Interviewer: What is the target?

Designer: It is the FAD assembly factor SdhE from an unclassified Sandarakinorhabdus, or possibly one domain of it. The site spans several helices and the end of the chain.

Interviewer: The target sequence is: MSHDHRLRRLNFRAWHRGTKEADLLIGGFATRYAAGWNDAELRWFEAILDEQDVDVMGWAFGTIAVPPAFQGPLMDDLKKLDYVAVAMR

The starting binder, an antibody Fv, is: VH: EVKLVESGGGLVAPGGSLKLSCAASGFTISNSNMSWVRQTPEKRLEWVAYILSFGNLTYYPDTVKGRFTISRDNAKNTLYLQMSSLKSEDTAIYYCIRIDDDTDYWGQGTTLTVSS VL: DVLMTQTPLSLPVSLGDQASISCRSSQTLLDFNQKSYLEWYLQKPGQSPKLLIYRVSNRASGVPDRFSGSGSGTDFTLKISRVEAEDLGVYYCFQISYDPPTFGGGTKLEIK

Backbone model:
């Protein structure tokens, strides 16, 4: 699977979580950051997509402690929440 | 019918503080994305703050960050903008806005003048 | 910050004319999903601004179909196919693609 095809697939999964809130957070994050990710970073995000959305959102908001496996620079980016403004509509 | 009424504007000296209110009716403020936008005397529009229903997240441009706070009181169905360390550049008409999927609702505005 | 530049600053027209207003962003508003979060507002004299167009080309609720938006990347256009007296006022573009959201400087549509 090409890098570009993998990115499009991940972006699709990120925007189709089944709730407006999860779509906006997880989809918005992918749309903002994923184009610059290397292979390891893509695997990190694929693992995030397999987690429960309520947990992922709790990590981003800081209301749930982040598991050690997900800690790092990408989790720091997720916590910035600088990608949700487009969701005002 | 959706209605937004701003109040609390006035004349304030530089360095002063003022709290604007926006009384909402016809909808529940806690479920809505809300914003403050100001219009300067030169007619420029500037975004000032927004608050999302999602996570109650708040955002500000660097020009007001640390000086302005958007908040809401769900029991009173009222949006607020607390302003401090006011500067002459903050002189403007301040509009309260409800953001919807395919429309928005603006109040009539309330005027802040910061003058020595 | 993303700078939004509108041209012209003033656009004199006769009623019934087509009008075209340009908005240019200092960086591309195109995201990975090929969306640009660009809006158009009209402020009629003595009134608050009102949403006309969102996400480049979608008319807001109640906006007549003589208004159309187009563009991509950095260049965006609002067209009015037949100007009516109620269309007079100041038009602003607004981007939400990047924090902070920013407005253009405005274009005044006025009668010749």
């Amino acid at each position: 699977m090409s890098h570009d095809h993998r990115l499009r697939r991940l972006n699709f999964r990120a925007w189709h979580r089944g709730t407006k809130e999860a779509d906006l957070l997880i989809g918005g994050f992918a749309t903002r950051y994923a184009a610059g990710w290397n292979d390891a970073e893509l695997r990190w995000f694929e693992a995030i997509l397999d987690e429960q959305d309520v947990d992922v959102m709790g990590w981003a908001f800081g209301t749930i402690a982040v598991p050690p496996a997900f800690q790092g620079p990408l989790m720091d980016d997720l916590k910035k929440l600088d990608y949700v403004a487009v969701a005002m509509r | 019918e959706v209605k937004l009424v701003e109040s609390g504007g006035g004349l304030v000296a530089p360095g002063g503080s003022l709290k604007l209110s926006c009384a909402a009716s016809g909808f529940t403020i806690s479920n809505s994305n809300m914003s403050w936008v100001r219009q300067t005397p030169e007619k420029r529009l500037e975004w000032v703050a927004y608050i999302l229903s999602f996570g109650n997240l708040t955002y500000y441009p660097d020009t007001v960050k640390g000086r302005f706070t958007i908040s809401r009181d769900n029991a009173k169905n009222t949006l607020y903008l607390q302003m401090s360390s006011l500067k002459s550049e903050d002189t403007a008409i301040y509009y309260c806005i409800r953001i919807d999927d395919d429309t928005d609702y603006w109040g009539q505005g309330t005027t802040l003048t910061v003058s020595s | 910050d993303v700078l939004m530049t509108q041209t012209p600053l003033s656009l004199p027209v006769s009623l019934g004319d087509q009008a075209s207003i340009s908005c240019r962003s200092s960086q591309t508003l195109l995201d990975f999903n090929q969306k640009s979060y660009l809006e158009w507002y009209l402020q009629k004299p003595g009134q608050s601004p009102k949403l006309l167009i969102y996400r480049v080309s979608n008319r807001a609720s109640g906006v007549p179909d003589r208004f159309s938006g187009s563009g991509s990347g950095t260049d965006f256009t609002l067209k009015i196919s037949r100007v009516e007296a109620e269309d007079l006022g100041v038009y602003y573009c607004f981007q939400i693609s990047y924090d902070p959201p920013t407005f253009g400087g405005g274009t005044k549509l006025e009668i010749k």

How should we read the results?

Designer: Every structure and outcome is a prediction, with no affinity measurement behind it. Numbering runs sequentially along each chain rather than by an antibody scheme. Each candidate is built on the current lead, initially the starting binder, and compared with it.

Interviewer: What about heavy-chain asparagine 33 to aspartate, with light-chain tyrosine 54 to asparagine?

Designer: The asparagine rests against target Met88 and hydrogen-bonds to its backbone, while the tyrosine lies against target Arg89. This candidate ranks lower. The aspartate forms a salt bridge with target Lys20, but the pose shifts, Met88 loses contacts and the new asparagine only grazes Arg89. A looser hold on the target's tail may be responsible, though neither mutation is isolated.

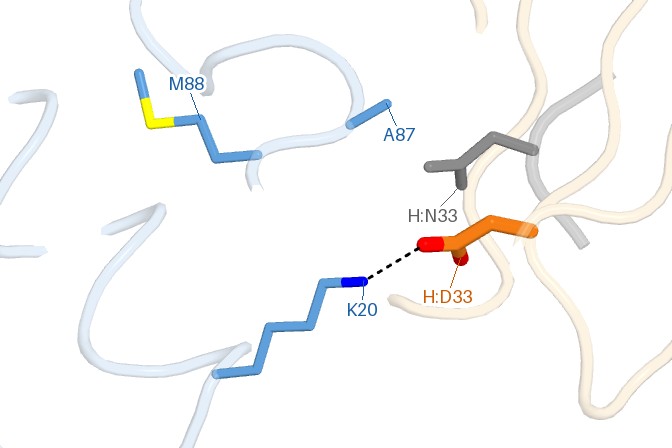
Heavy-chain asparagine 33 to aspartate near target Lys20, Ala87 and Met88, with the old side chain gray, the new one orange and target residues blue. These views use one predicted model apiece and draw its polar contacts as dashes; some don't hold up in repeat predictions, and the text doesn't count them.

Interviewer: And light-chain aspartate 31 to phenylalanine, with light-chain tyrosine 37 to leucine?

Designer: These CDR-L1 residues contact target Thr31 and Val86, respectively. The pair is inferior by the score. No reliable pose emerges, so contacts cannot explain why.

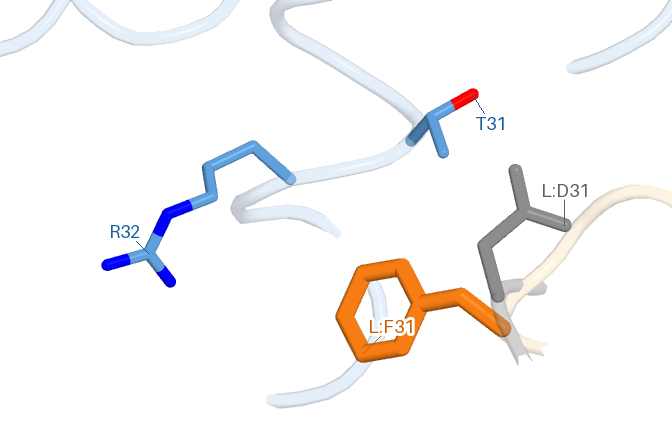
Light-chain aspartate 31 to phenylalanine, with target Thr31 and Arg32.

Interviewer: What does light-chain asparagine 33 to tyrosine do?

Designer: The asparagine hydrogen-bonds to target Asn11 and Thr31. The mutation is expected to hurt. Tyrosine merely brushes target Trp15 and His16, probably a poor exchange for those bonds.

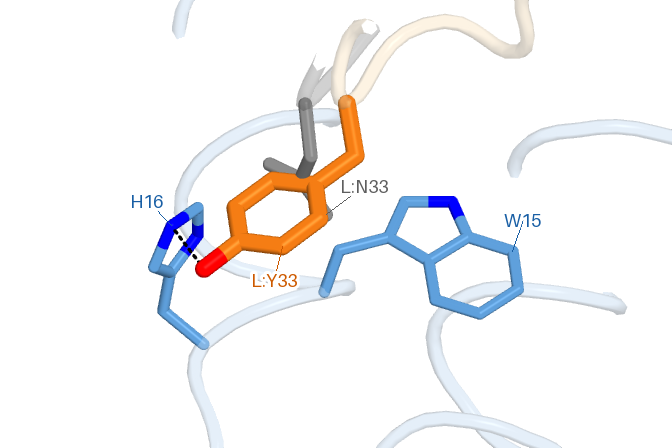
Light-chain asparagine 33 to tyrosine near target Trp15 and His16, with the old binder overlaid on the new pose.

Interviewer: How about heavy-chain phenylalanine 54 to arginine?

Designer: This CDR-H2 ring nestles among target Glu21, Leu25, Met57 and Phe61. The candidate ranks far lower and has no dependable pose. Despite the nearby glutamate, the patch is mostly hydrophobic and probably accommodates a charge badly.

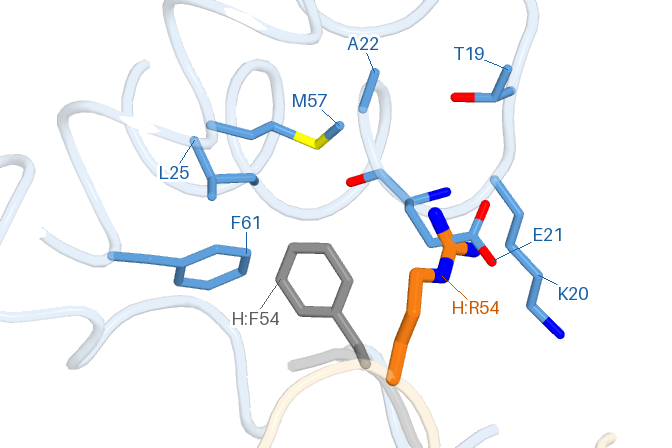
Heavy-chain phenylalanine 54 to arginine, overlaid on the earlier pose near target Glu21, Leu25, Met57 and Phe61.

Interviewer: And light-chain tyrosine 37 to phenylalanine?

Designer: The tyrosine leans on target Val86. The candidate ranks about level, so the lead stands. Phenylalanine keeps that contact, suggesting the hydroxyl contributes little.

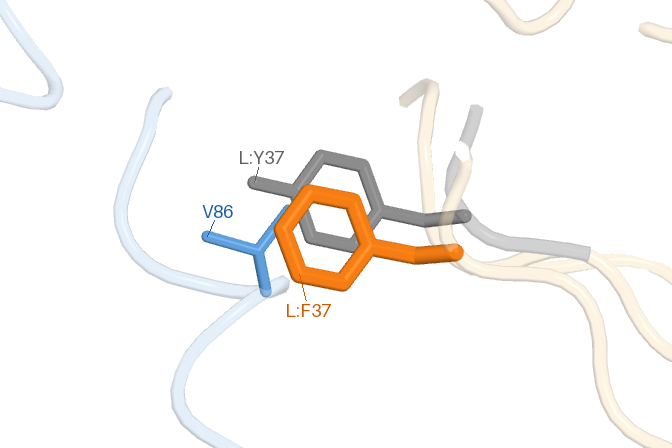
Light-chain tyrosine 37 to phenylalanine beside target Val86.

Interviewer: What happens with heavy-chain serine 35 to aspartate?

Designer: This CDR-H1 serine makes no consistent target contact. Its replacement is expected to hurt badly, and the pose becomes uncertain. Contacts offer no explanation, but this position is often partly buried in antibodies, where a charge could be costly.

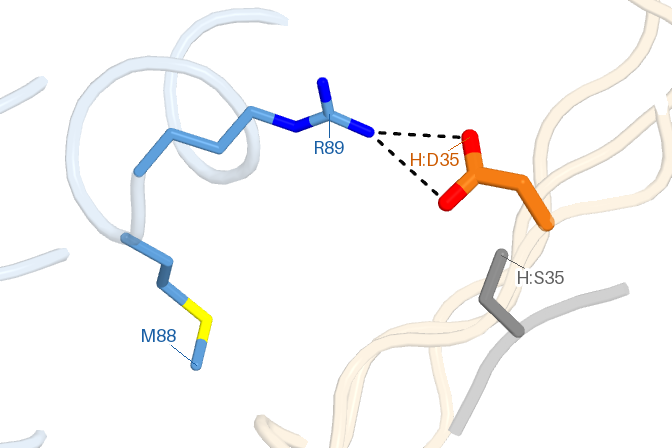
Heavy-chain serine 35 to aspartate, with target Met88 and Arg89.

Interviewer: What about heavy-chain glycine 55 to phenylalanine, with heavy-chain threonine 103 to valine?

Designer: The glycine hardly reaches target Phe61, and the threonine makes a backbone hydrogen bond to target Arg89. Superior by the score, this candidate becomes the current lead. The new ring covers target Met57 and Phe61, heavy-chain Phe54 adds target Leu24 and Val84, and valine keeps the backbone bond. Fuller hydrophobic burial is a plausible reason, but the mutations share the credit.

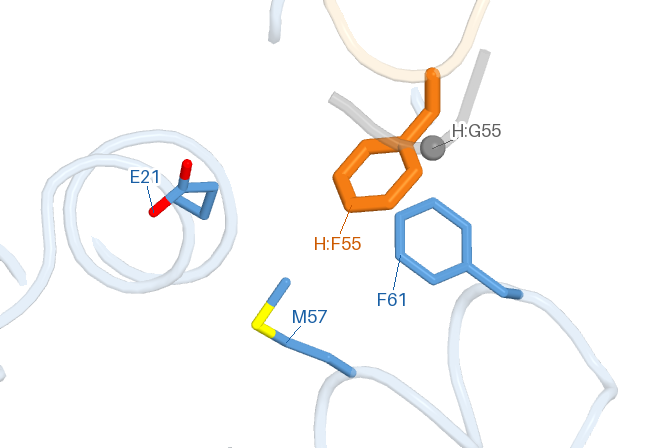
Heavy-chain glycine 55 to phenylalanine near target Glu21, Met57 and Phe61.

Interviewer: Then heavy-chain asparagine 33 to phenylalanine, with light-chain phenylalanine 32 to histidine?

Designer: The asparagine holds target Met88, and the light-chain ring sits against target Leu7, Arg8 and Asn11. Together the mutations are expected to hurt greatly. The heavy-chain replacement meets target Val86 and Ala87 instead, while histidine contacts target Thr31 and hydrogen-bonds to Trp15. Heavy-chain Tyr50 and Leu52 also lose Met88. Either disrupted patch could account for the drop.

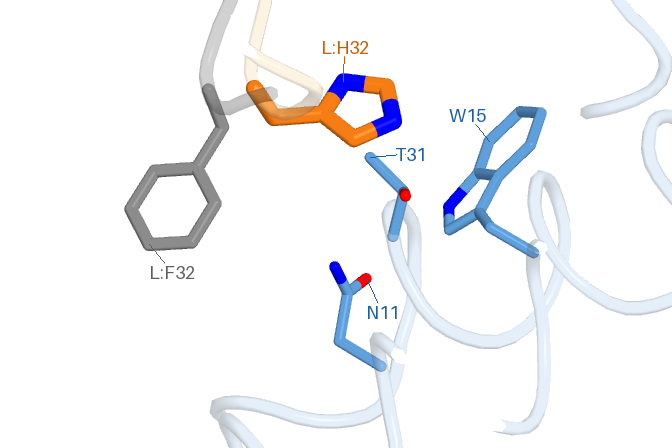
Light-chain phenylalanine 32 to histidine near target Asn11, Trp15 and Thr31, with the old binder overlaid on the new pose.

Interviewer: And heavy-chain phenylalanine 55 to leucine, with light-chain phenylalanine 32 to lysine?

Designer: The first covers target Met57 and Phe61, the second target Leu7, Arg8 and Asn11. This candidate is far inferior by the score, without a trustworthy pose. Both rings are gone, and lysine may be repelled by Arg8, but the effects cannot be separated.

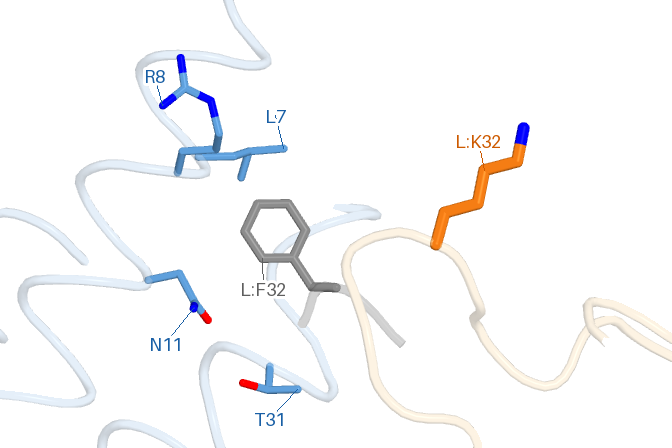
Light-chain phenylalanine 32 to lysine, overlaid on the earlier pose near target Leu7, Arg8, Asn11 and Thr31.

Interviewer: How does light-chain asparagine 33 to tyrosine fare on this lead?

Designer: The asparagine still bonds to target Asn11 and Thr31. The candidate ranks much lower. Tyrosine lies against target Asn11 and Trp15, which apparently does not repay the lost hydrogen bonds.

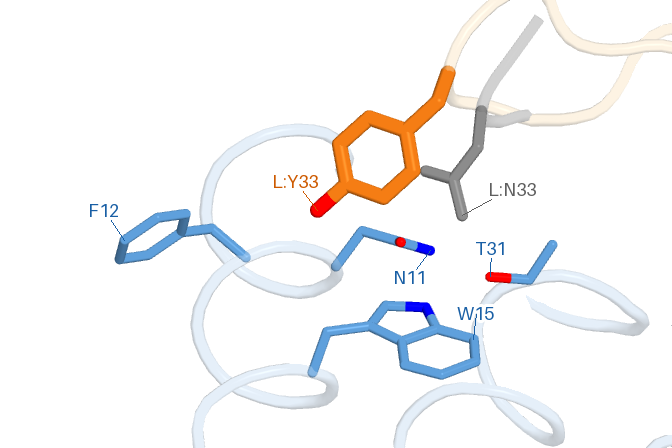
Light-chain asparagine 33 to tyrosine among target Asn11, Phe12, Trp15 and Thr31.

Interviewer: What about light-chain aspartate 99 to leucine?

Designer: This CDR-L3 aspartate only skims target Arg32. The mutation is expected to help and joins the current lead. Leucine settles against target Asp82 and Ala85, although heavy-chain Asn33 loses its hydrogen bond to target Met88. The benefit may come from adding nonpolar contact and removing a negative charge near Asp82.

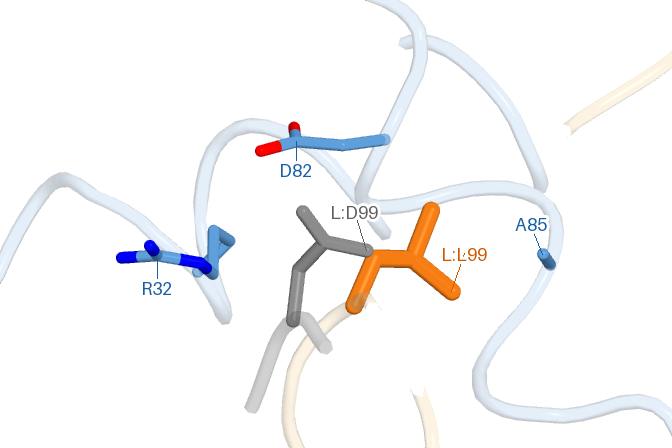
Light-chain aspartate 99 to leucine, with target Arg32, Asp82 and Ala85.

Interviewer: With that in place, what of light-chain asparagine 33 to tyrosine?

Designer: The asparagine's partners remain target Asn11 and Thr31. The result is inferior by the score. Tyrosine touches both but hydrogen-bonds to neither, so the smaller polar group seems the better fit.

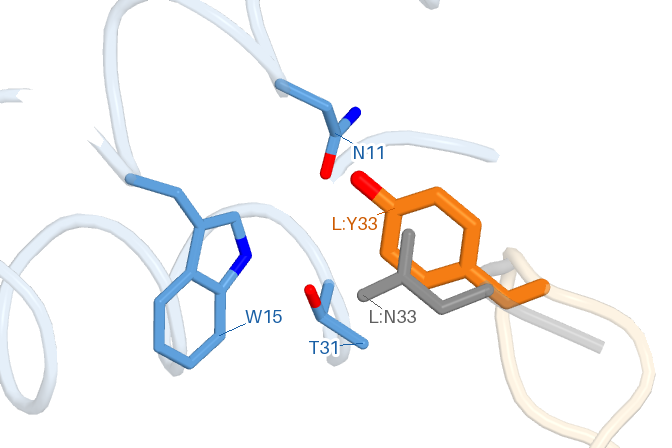
Light-chain asparagine 33 to tyrosine near target Asn11, Trp15 and Thr31.

Interviewer: And heavy-chain aspartate 101 to glutamate?

Designer: In the current lead, this CDR-H3 residue has only glancing contact with target Met88 and Arg89. The mutation is expected to make little difference and is not kept. Glutamate just brushes Arg89, so the same charge in a marginal position probably changes little.

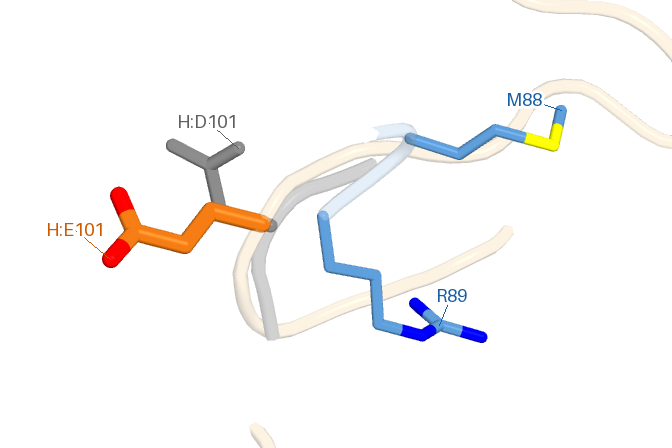
Heavy-chain aspartate 101 to glutamate near target Met88 and Arg89.

Interviewer: What if heavy-chain tyrosine 59 to leucine accompanies light-chain asparagine 33 to tyrosine?

Designer: Heavy-chain Tyr59 contacts target Leu81 and Ala85 and hydrogen-bonds to the Leu81 backbone. The asparagine bonds to target Asn11 and Thr31. The pair ranks about the same as the lead, which stays. Leucine grazes target Lys80, Leu81 and Ala85, while the new tyrosine meets target Trp15 and Thr31. Since that tyrosine alone ranks lower, leucine may offset it, though the contacts do not show how.

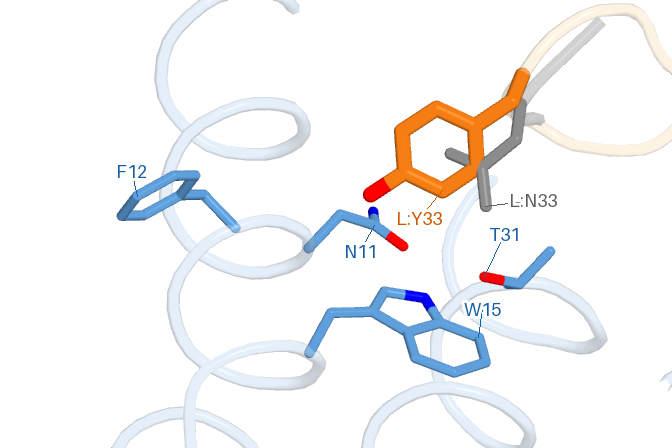
Light-chain asparagine 33 to tyrosine, with target Asn11, Phe12, Trp15 and Thr31.

Interviewer: How about light-chain serine 97 to leucine?

Designer: This CDR-L3 serine scarcely contacts target Val86. The candidate ranks lower. Leucine makes only faint contact with target Arg32 and Val86, while heavy-chain Leu52 and Tyr59 lose target Ala85. The added bulk may unsettle its neighbors without seating itself.

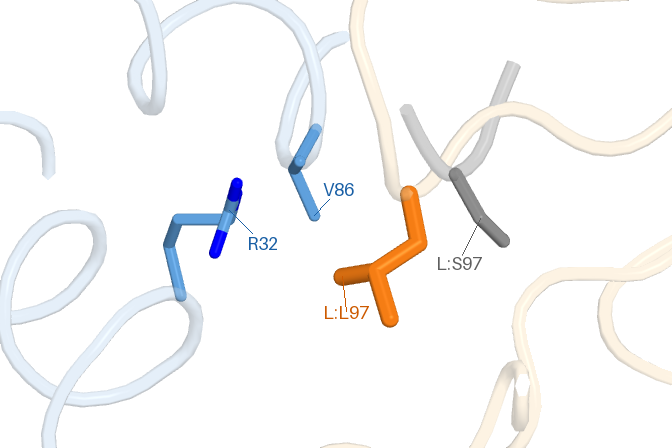
Light-chain serine 97 to leucine near target Arg32 and Val86.

Interviewer: And heavy-chain tyrosine 59 to leucine together with light-chain serine 97 to leucine?

Designer: The tyrosine contacts target Leu81 and Ala85, while the serine is just within reach of target Val86. The combination ranks higher and becomes the current lead. Heavy-chain Leu59 meets target Asp82, and light-chain Leu97 now rests against target Thr31 and Arg32. Light-chain Phe32 trades target Arg8 for Leu10, Ala30 and Ala34, although light-chain Asn33 loses its bond to target Asn11. Perhaps the smaller residue at heavy-chain 59 lets the light chain settle differently, but that mutation never appears alone.

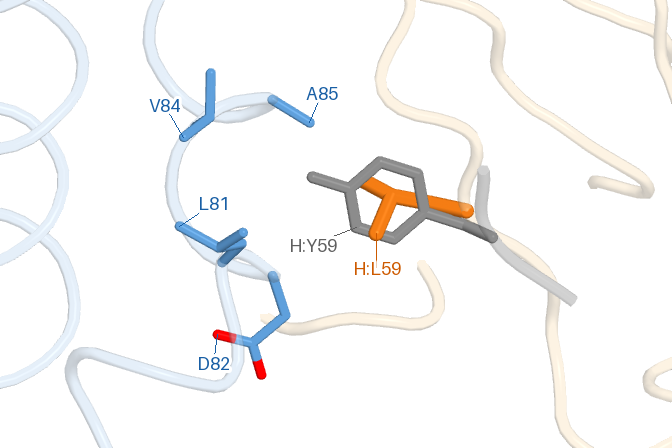
Heavy-chain tyrosine 59 to leucine beside target Leu81, Asp82, Val84 and Ala85.

Interviewer: Which design is best overall?

Designer: That one, which ranks far higher than the start and has a confidently predicted interface. It carries heavy-chain Phe55, Leu59 and Val103, plus light-chain Leu97 and Leu99.

Its sequences are: VH: EVKLVESGGGLVAPGGSLKLSCAASGFTISNSNMSWVRQTPEKRLEWVAYILSFFNLTLYPDTVKGRFTISRDNAKNTLYLQMSSLKSEDTAIYYCIRIDDDVDYWGQGTTLTVSS VL: DVLMTQTPLSLPVSLGDQASISCRSSQTLLDFNQKSYLEWYLQKPGQSPKLLIYRVSNRASGVPDRFSGSGSGTDFTLKISRVEAEDLGVYYCFQILYLPPTFGGGTKLEIK

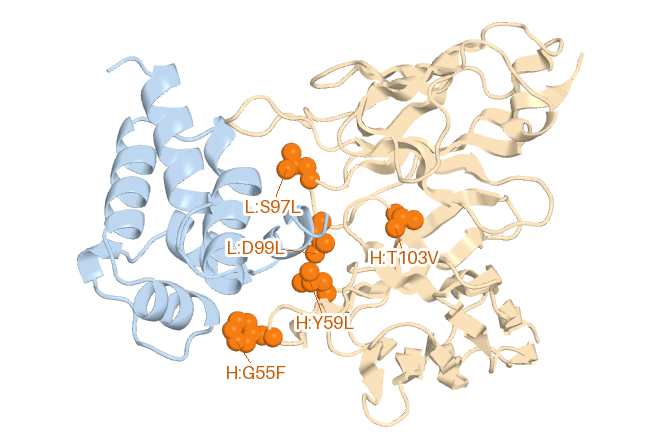
The final complex, with the target pale blue, the binder pale orange and side chains that differ from the start as orange spheres.

Interviewer: So what does this target want from a binder?

Designer: The predictions favor aromatic rings at heavy-chain 54 and 55, over the patch around target Leu25, Met57 and Phe61, and at light-chain 32, beside target Leu7 and Leu10. They favor leucine at light-chain 99 near target Asp82, and at light-chain 97 when paired with heavy-chain Leu59. At light-chain 37, tyrosine and phenylalanine serve about equally against target Val86.

The target's tail stays enclosed in the favored design. Heavy-chain Asn33, Tyr50, Leu52 and Ile99 surround target Met88, while heavy-chain Asp104 and light-chain Glu39 form salt bridges with target Arg89, which light-chain Tyr54 flanks. These contacts persist, though none is tested singly.

The predictions argue against arginine at heavy-chain 54, aspartate at heavy-chain 35 and tyrosine in place of the small, polar light-chain Asn33. Less certainly, since those mutations come in pairs, they discourage replacing heavy-chain Asn33 or light-chain Phe32.